The binder covered a mostly helical surface of a HEPN domain-containing protein from Nitrospirota. Tyrosine, methionine and proline side chains formed a largely nonpolar patch there, bordered by lysines and glutamates. Two helices of the 93-residue minibinder lay against it, with helix 1 supplying salt bridges and helix 2 much of the packing.

Target sequence: MTDEAIPKEIARALEVLGLTLPVTTEDLERAKRVQLYTWNPARYANLTNNPKKYMEAYKKAEEMTSLVEASYALLCAVLVPDDTPDNSSPL

Starting binder sequence: SKIEELESILKESREIRIRMVNKVIAKKAELKAVSSKSIRAEELKIDIKMLVNEFNDLRKPKQMMISQLRKAMGGSVSDALANDDEQFYPYLQ

Predicted structure:
């Protein structure tokens, strides 16, 4: 990575995962697990006696989990290219 | 009204549970397609287990809302609403 200007979309994904460049595949996988644990709905198990609050907390956790997974997928596509011979969008 | 509020929350709960089941189905399909020794396979197994646990955690709040709805309606709630998860369990096993 030689460009010091990071695209906003990439910077946002890094922020969601709590990462700074440079990152390895292992860093991405560990950060994803940490964030999914943070938003794990099991952490709201004490709210099961209050169904409305539980559903509200679950919906927030679901939104954040989706954001984490989308951020991970984006960074994997940009930072850890598969067997694709095309490198027109290197990070 | 209270009945309309409870019905709305129950519909949201059902939509969430359907999304969980669809995610489990998709992850199980991907798991069959990837190498069993891969890091991806281990991630998929963990993801599936977490989704099943989350699905099971939603059962108590659902049961409480069904009980509240029965009380508010002064009678029986449809068995279809109370038992709408039975079709999902084969995909979660």
């Amino acid at each position: 990575m030689t460009d010091e200007a990071i695209p906003k979309e990439i910077a946002r994904a890094l922020e969601v995962l709590g990462l700074t460049l440079p990152v390895t595949t292992e860093d991405l996988e560990r950060a994803k697990r940490v964030q999914l644990y943070t938003w794990n709905p099991a952490r709201y198990a004490n709210l099961t006696n209050n169904p409305k609050k539980y559903m509200e907390a679950y919906k927030k956790a679901e939104e954040m989990t989706s954001l984490v997974e989308a951020s991970y997928a984006l960074l994997c596509a940009v930072l850890v290219p598969d067997d694709t011979p095309d490198n027109s969008s290197p990070l | 009204s209270k009945i309309e509020e409870l019905e709305s929350i129950l519909k949201e709960s059902r939509e969430i549970r359907i999304r969980m089941v669809n995610k489990v189905i998709a992850k199980k399909a991907e798991l069959k397609a990837v190498s069993s020794k891969s890091i991806r396979a281990e991630e998929l197994k963990i993801d599936i287990k977490m989704l099943v646990n989350e699905f099971n955690d939603l059962r108590k709040p659902k049961q409480m809302m069904i009980s509240q709805l029965r009380k508010a309606m002064g009678g029986s709630v449809s068995d279809a609403l109370a038992n709408d998860d039975e079709q999902f369990y084969p995909y979660l096993q």

All structures, and all verdicts on whether binding rose, fell or held steady, came from computation rather than measurement. Each trial edited the baseline, the best binder up to that point, beginning with the starting design.

## Trial 1: Gln68Met

Gln68, on binder helix 2, only grazed target Pro51. Replacing it with methionine weakened the modelled interaction, and the edit was dropped. A nonpolar side chain might seem a good neighbour for a proline ring, but the variant had no reliable pose to show why it fell short.

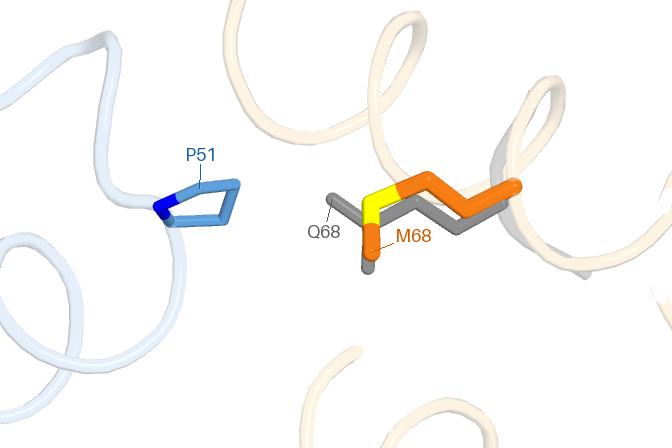
Gln68Met near target Pro51, with the variant laid onto the baseline pose, the old side chain gray, the new one orange and the target residue blue. Dashes in these pictures mark polar contacts in a single prediction; the text counts only contacts that most of the models share.

## Trial 2: Ser13Asn, Glu43Asp, Asp57Glu, Leu58Tyr

These edits spanned both helices. Binder Ser13 rested on target Met55, Glu43 lay near target Glu29, Asp57 brushed target Ala42, Thr48 and Tyr54, and Leu58 sat against target Tyr54, Met55 and Tyr58.

The modelled interaction got weaker, so the baseline stood. The variant could not be placed with confidence. Tyrosine may have crowded the leucine's site, although no single edit could be blamed.

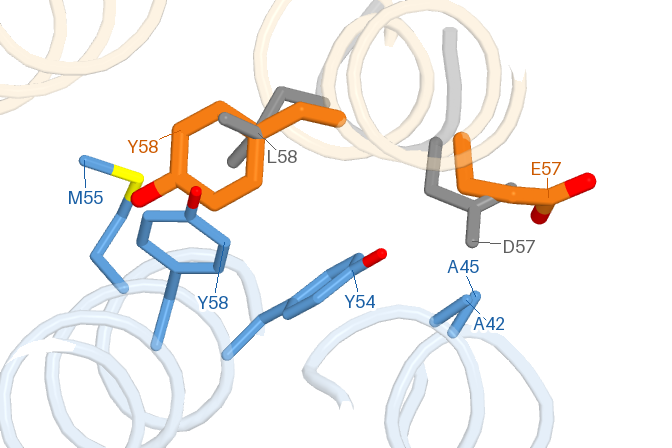
Leu58Tyr and Asp57Glu beside target Ala42, Ala45, Tyr54, Met55 and Tyr58.

## Trial 3: Asp57Phe, Leu58Trp, Pro61Ser, Met64Asp

On helix 2, aromatic residues replaced the lightly engaged Asp57 and the well-packed Leu58. Polar residues replaced Pro61, which touched target Thr48, Pro51 and Tyr54, and Met64, which touched target Asn49 and Pro51.

The result was a weaker modelled interaction, and none of the edits was kept. No dependable pose emerged. Excess bulk in the centre and a charge beside target Pro51 were both possible causes.

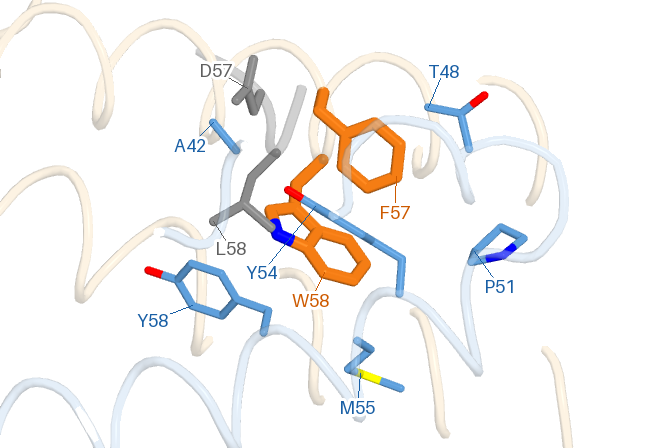
Leu58Trp and Asp57Phe among target residues including Thr48, Tyr54, Met55 and Tyr58.

## Trial 4: Asp57Thr, Leu58Met, Lys60Arg, Met65Ser

Binder Asp57 and Leu58, both next to target Tyr54, received milder replacements. Also edited were Lys60, which lay against target Thr48 and hydrogen-bonded to target Asn49, and Met65, which rested on target Pro51.

This set weakened the modelled interaction and was discarded. Serine may have been too short to preserve the methionine's packing, but the pose was uncertain and the edits could not be separated.

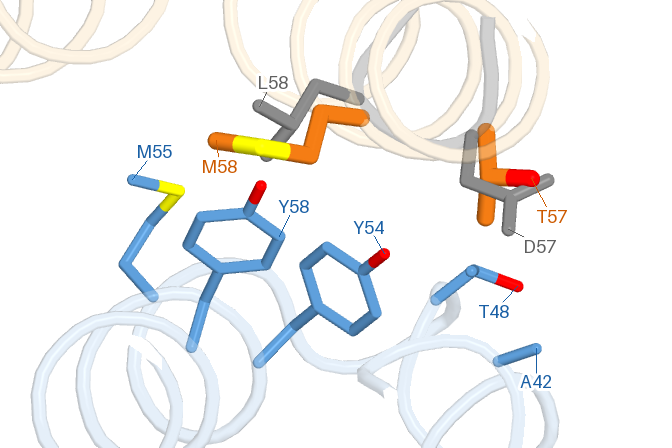
Leu58Met and Asp57Thr laid onto the baseline pose, near target Ala42, Thr48, Tyr54, Met55 and Tyr58.

## Trial 5: Glu5Gln

Glu5, early in binder helix 1, formed a salt bridge with target Lys52. With glutamine there, the modelled interaction was weaker, so glutamate stayed. The new contacts were unresolved, but glutamine has nearly the same shape without the charge, which suggested that the attraction to the lysine mattered.

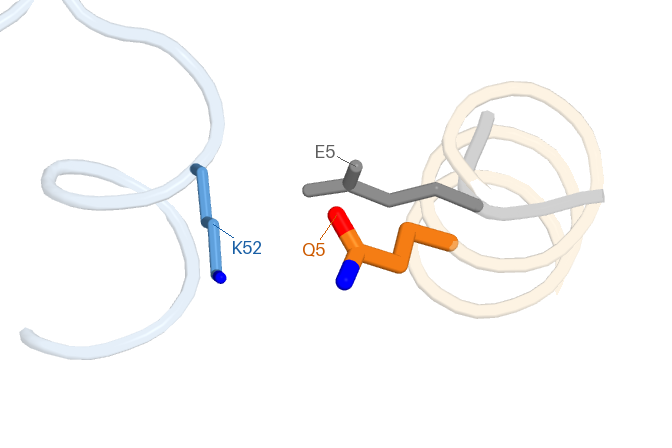
Glu5Gln beside target Lys52.

## Trial 6: Glu43Phe

Glu43 on helix 2 held a negative charge close to that of target Glu29. Substituting uncharged phenylalanine made the modelled interaction weaker, and the baseline was retained. No trustworthy pose was available to explain why removing an apparent repulsion failed to help.

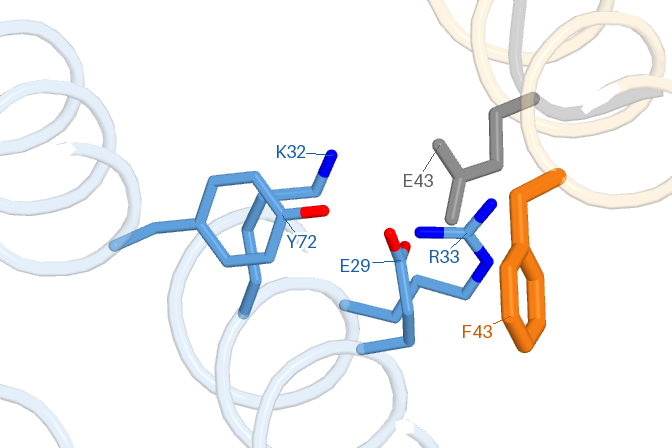
Glu43Phe with target Glu29, Lys32, Arg33 and Tyr72.

## Trial 7: Ile39Lys

Ile39 on helix 2 had no consistent contact with the target. Changing it to lysine left the modelled interaction essentially unchanged, and the edit was not adopted. Although the variant's placement was uncertain, the outcome fitted a position that contributed little to the interface.

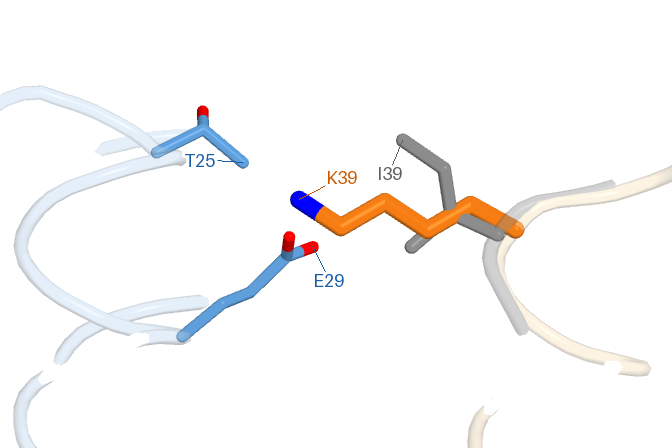
Ile39Lys laid onto the baseline pose, with target Thr25 and Glu29.

## Trial 8: Ser13Thr, Ile16Ala, Met20Val, Glu54Leu

On helix 1, Ser13 touched target Met55, while Ile16 and Met20 leaned on target Tyr58. From helix 2, Glu54 lay against target Pro41 and Tyr58 and hydrogen-bonded to that tyrosine.

The modelled interaction became far stronger, and this variant became the baseline. Binder Thr13, Ala16 and Leu54 kept their predecessors' packing partners, whereas Val20 only skimmed target Tyr58. The backbone of binder Asp57 gained a hydrogen bond to target Tyr54. Meanwhile, binder Leu58 lost its packing against target Tyr54 and Met55, and binder Lys60 its hydrogen bond to target Asn49.

Smaller side chains on helix 1 and a nonpolar one on helix 2 may have accommodated target Tyr58 more comfortably, but the credit belonged to the set as a whole.

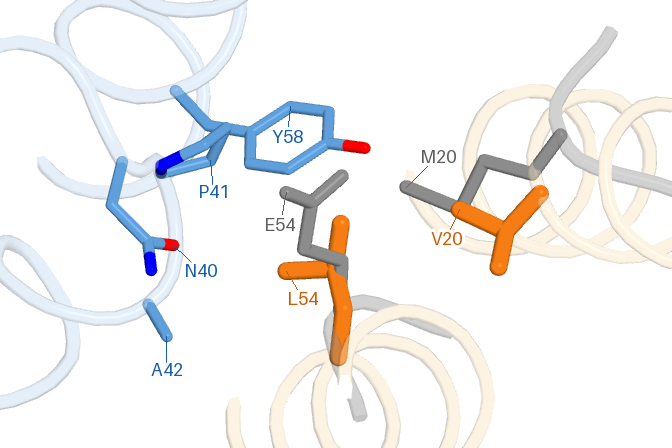
Glu54Leu and Met20Val with target Asn40, Pro41, Ala42 and Tyr58.

## Trial 9: Leu54Trp

The newly placed Leu54 sat against target Pro41 and Tyr58. Enlarging it to tryptophan strengthened the modelled interaction, and the edit was carried forward.

Trp54 retained those partners and also reached target Thr65, so its broad ring probably covered surface that leucine could not. Salt bridges appeared between binder Lys27 and target Glu69 and between binder Asp47 and target Lys32. Against these gains, Asp47 approached the like charge of target Glu69, and the backbone hydrogen bond of binder Asp57 disappeared.

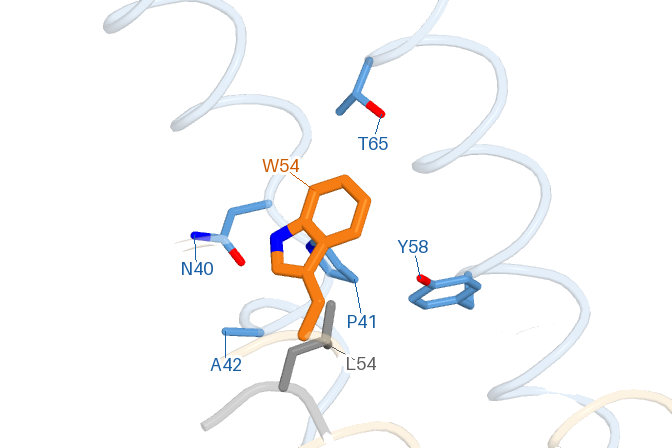
Leu54Trp with target Asn40, Pro41, Ala42, Tyr58 and Thr65.

## Trial 10: Lys60Leu

Lys60 on helix 2 still lay along target Thr48. The modelled interaction weakened when leucine took its place, so lysine was kept. Leu60 gave up the threonine contact and made only glancing contact with target Ala45 and Tyr54. Lysine's long, flexible hydrocarbon stem can serve as a packing surface, and the shorter, branched leucine apparently could not reproduce that fit.

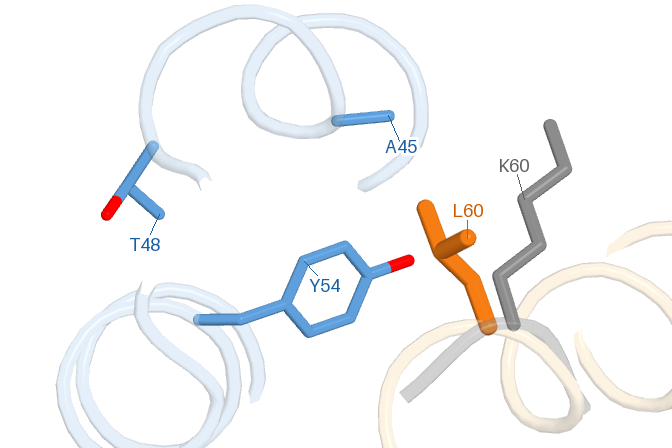
Lys60Leu beside target Ala45, Thr48 and Tyr54.

## Trial 11: Trp54Glu

This edit restored the starting glutamate where binder Trp54 spanned target Pro41, Tyr58 and Thr65. A weaker modelled interaction followed, and tryptophan remained.

Glu54 touched target Pro41 and Tyr58 and recovered its hydrogen bond to the tyrosine, but missed target Thr65. The salt bridges of binder Lys27 and Asp47 were also lost. Broad packing seemed to be worth more here than the glutamate's hydrogen bond.

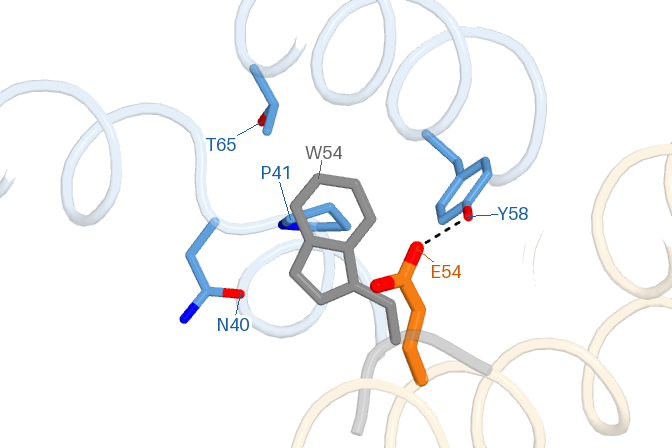
Trp54Glu with target Asn40, Pro41, Tyr58 and Thr65.

## Trial 12: Arg19Tyr

Arg19 on helix 1 lay against target Glu62 and formed a salt bridge with it. Tyrosine made the modelled interaction far weaker and was rejected. The variant had no reliable pose, but a neutral ring could not have supplied the charge pairing, which was the likely loss.

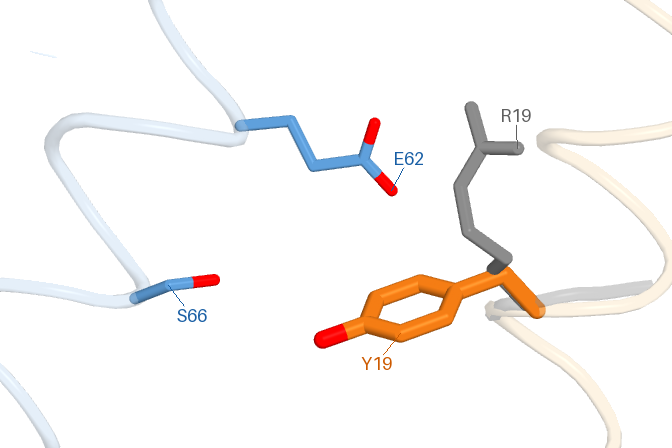
Arg19Tyr laid onto the baseline pose, near target Glu62 and Ser66.

## Trial 13: Thr13Trp, Glu43Tyr, Met50Tyr, Leu58Glu

Aromatic residues replaced binder Thr13, Glu43 and Met50, which touched target Met55, Glu29 and Leu36, respectively. Glutamate replaced binder Leu58, which in this baseline contacted target Met55 and Tyr58.

The modelled interaction weakened sharply, and the baseline stood. The binder adopted a different pose, with its Tyr43 on target Tyr37 and its Tyr50 on target Arg43 and Tyr44. Binder Trp13 and Glu58 made only faint contact around target Asn49. Added bulk and charge may have displaced the binder from the nonpolar patch, though no edit was tested alone.

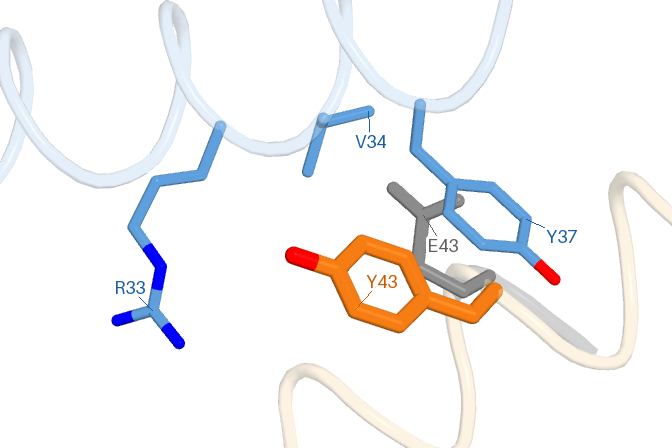
Glu43Tyr near target Arg33, Val34 and Tyr37, with the baseline binder laid onto the new pose.

## Trial 14: Pro61Ala

Pro61 sat within binder helix 2, against target Tyr54. With alanine, the modelled interaction grew stronger, and the variant became the baseline.

Ala61 fitted against target Thr48 as well as Tyr54. Farther away, binder Trp54 gained a hydrogen bond to target Asn40, Met50 moved from target Leu36 to Asn40, and Ile9 exchanged target Pro51 for Met55. Binder Asp47 lost its salt bridge. Proline lacks the backbone amide hydrogen used in helical hydrogen bonds, so alanine probably allowed a more regular helix while remaining small enough for the site.

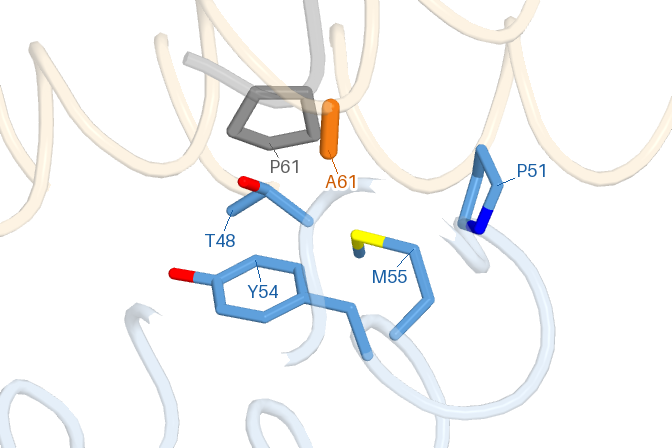
Pro61Ala with target Thr48, Pro51, Tyr54 and Met55.

## Trial 15: Arg19Lys

Binder Arg19, the salt-bridge partner of target Glu62, was exchanged for another positive residue. The modelled interaction got weaker, so arginine stayed. Lys19 scarcely reached the glutamate. Taken with the tyrosine variant, this suggested that the position needed arginine's length and broad guanidinium group as well as its charge.

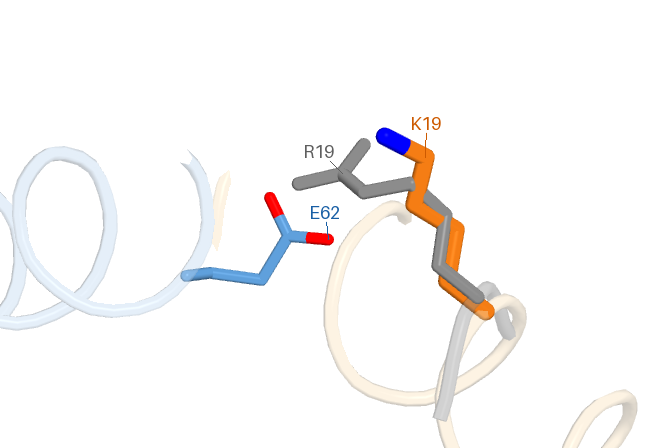
Arg19Lys beside target Glu62.

## Trial 16: Ala61Val

Binder Ala61 nestled against target Thr48 and Tyr54. Valine gave a weaker modelled interaction and was not kept.

Val61 touched more of the target, adding Pro51 and Met55, but binder Trp54 lost its hydrogen bond to target Asn40. Valine branches close to the backbone and suits helices less well than alanine, so its extra contacts may have come at the expense of the overall fit.

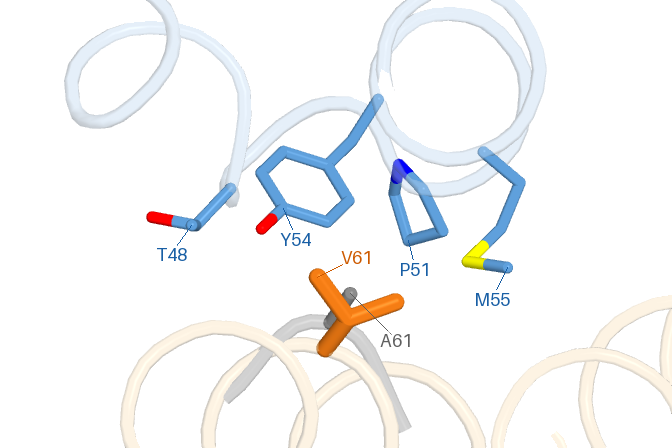
Ala61Val among target Thr48, Pro51, Tyr54 and Met55.

## Trial 17: Ala61Asp

The same alanine, facing target Thr48 and Tyr54, was changed to aspartate. The modelled interaction was far weaker, and alanine was retained.

Asp61 kept those neighbours and hydrogen-bonded to target Tyr54, but the binder shifted. Its Glu5 lost the salt bridge to target Lys52, its Met50 left target Asn40, and its Lys27 approached the like charge of target Lys32. The new hydrogen bond probably could not repay the cost of confining a charge in this snug site.

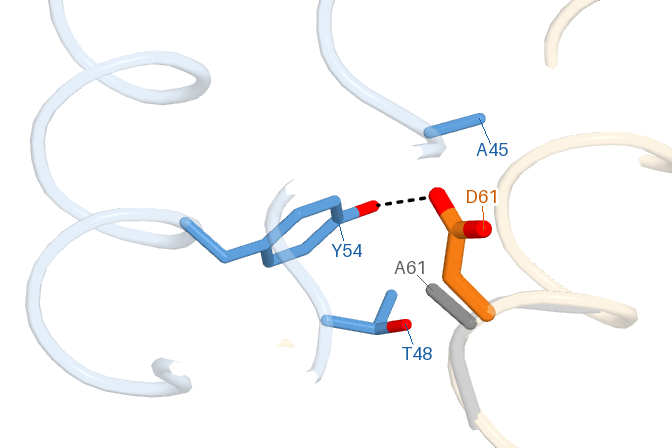
Ala61Asp near target Ala45, Thr48 and Tyr54, with the baseline binder laid onto the new pose.

## Trial 18: Leu58Phe

Binder Leu58, lying against target Met55 and Tyr58, was now edited alone. Phenylalanine greatly weakened the modelled interaction, and leucine stayed. The new contacts could not be established. Since both residues are nonpolar, shape was the likely difficulty, with a rigid ring fitting poorly. The earlier tyrosine, tryptophan, methionine and glutamate variants were consistent with a preference for leucine, though each carried other edits.

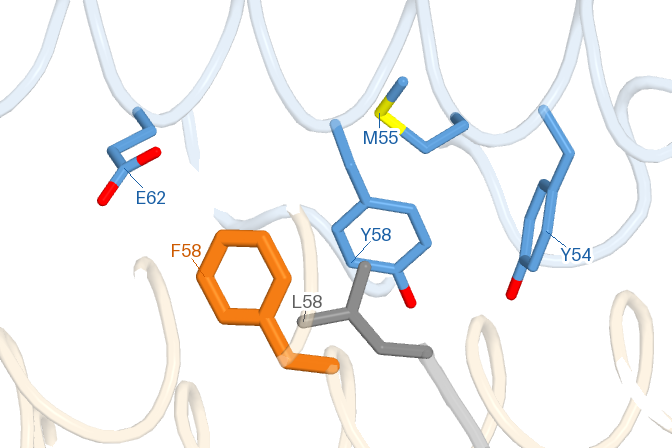
Leu58Phe with target Tyr54, Met55, Tyr58 and Glu62.

## The resulting design

The best design came from trial 14, and its modelled interaction was far stronger than that of the start. It carried Ser13Thr, Ile16Ala, Met20Val, Glu54Trp and Pro61Ala, and its interface was predicted with confidence.

Final binder sequence: SKIEELESILKETREARIRVVNKVIAKKAELKAVSSKSIRAEELKIDIKMLVNWFNDLRKAKQMMISQLRKAMGGSVSDALANDDEQFYPYLQ

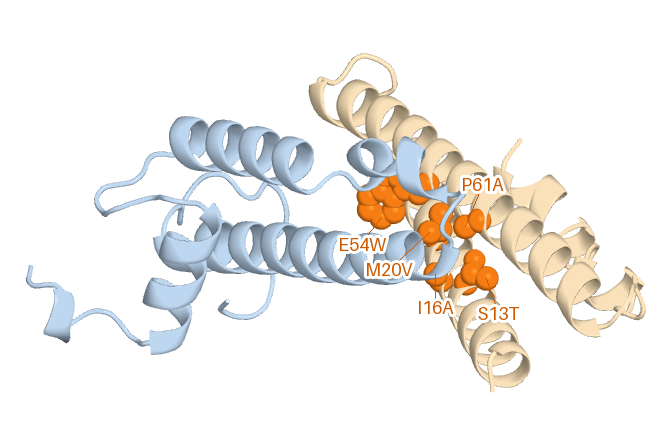
The whole final complex, with the target pale blue, the binder pale orange and the side chains that differ from the start as orange spheres.

## What this target wants from a binder

The predictions favored closely fitted packing around target Tyr54, Met55 and Tyr58. On binder helix 2, this meant a broad tryptophan at position 54, leucine at 58 and a small, helix-forming alanine at 61. Lysine at 60 lay along target Thr48, and methionines at 64 and 65 covered target Pro51, although neither methionine was edited alone.

On helix 1, the compact Thr13, Ala16 and Val20 were supported only as part of a group of edits. At the polar border, the predictions favored binder Glu5 opposite target Lys52 and binder Arg19 opposite target Glu62. Binder Ile9 added packing and Glu12 paired with target Lys59, but neither was varied.

The predictions argued against neutralizing binder Glu5, shortening or neutralizing Arg19, and placing an aromatic ring at 58, leucine at 60, or proline, a branched side chain or a negative charge at 61. They also gave no reward for replacing binder Glu43, despite its apparent repulsion. Overall, they favored matching each side chain's size and shape to its site over adding a local contact that disturbed the rest of the interface.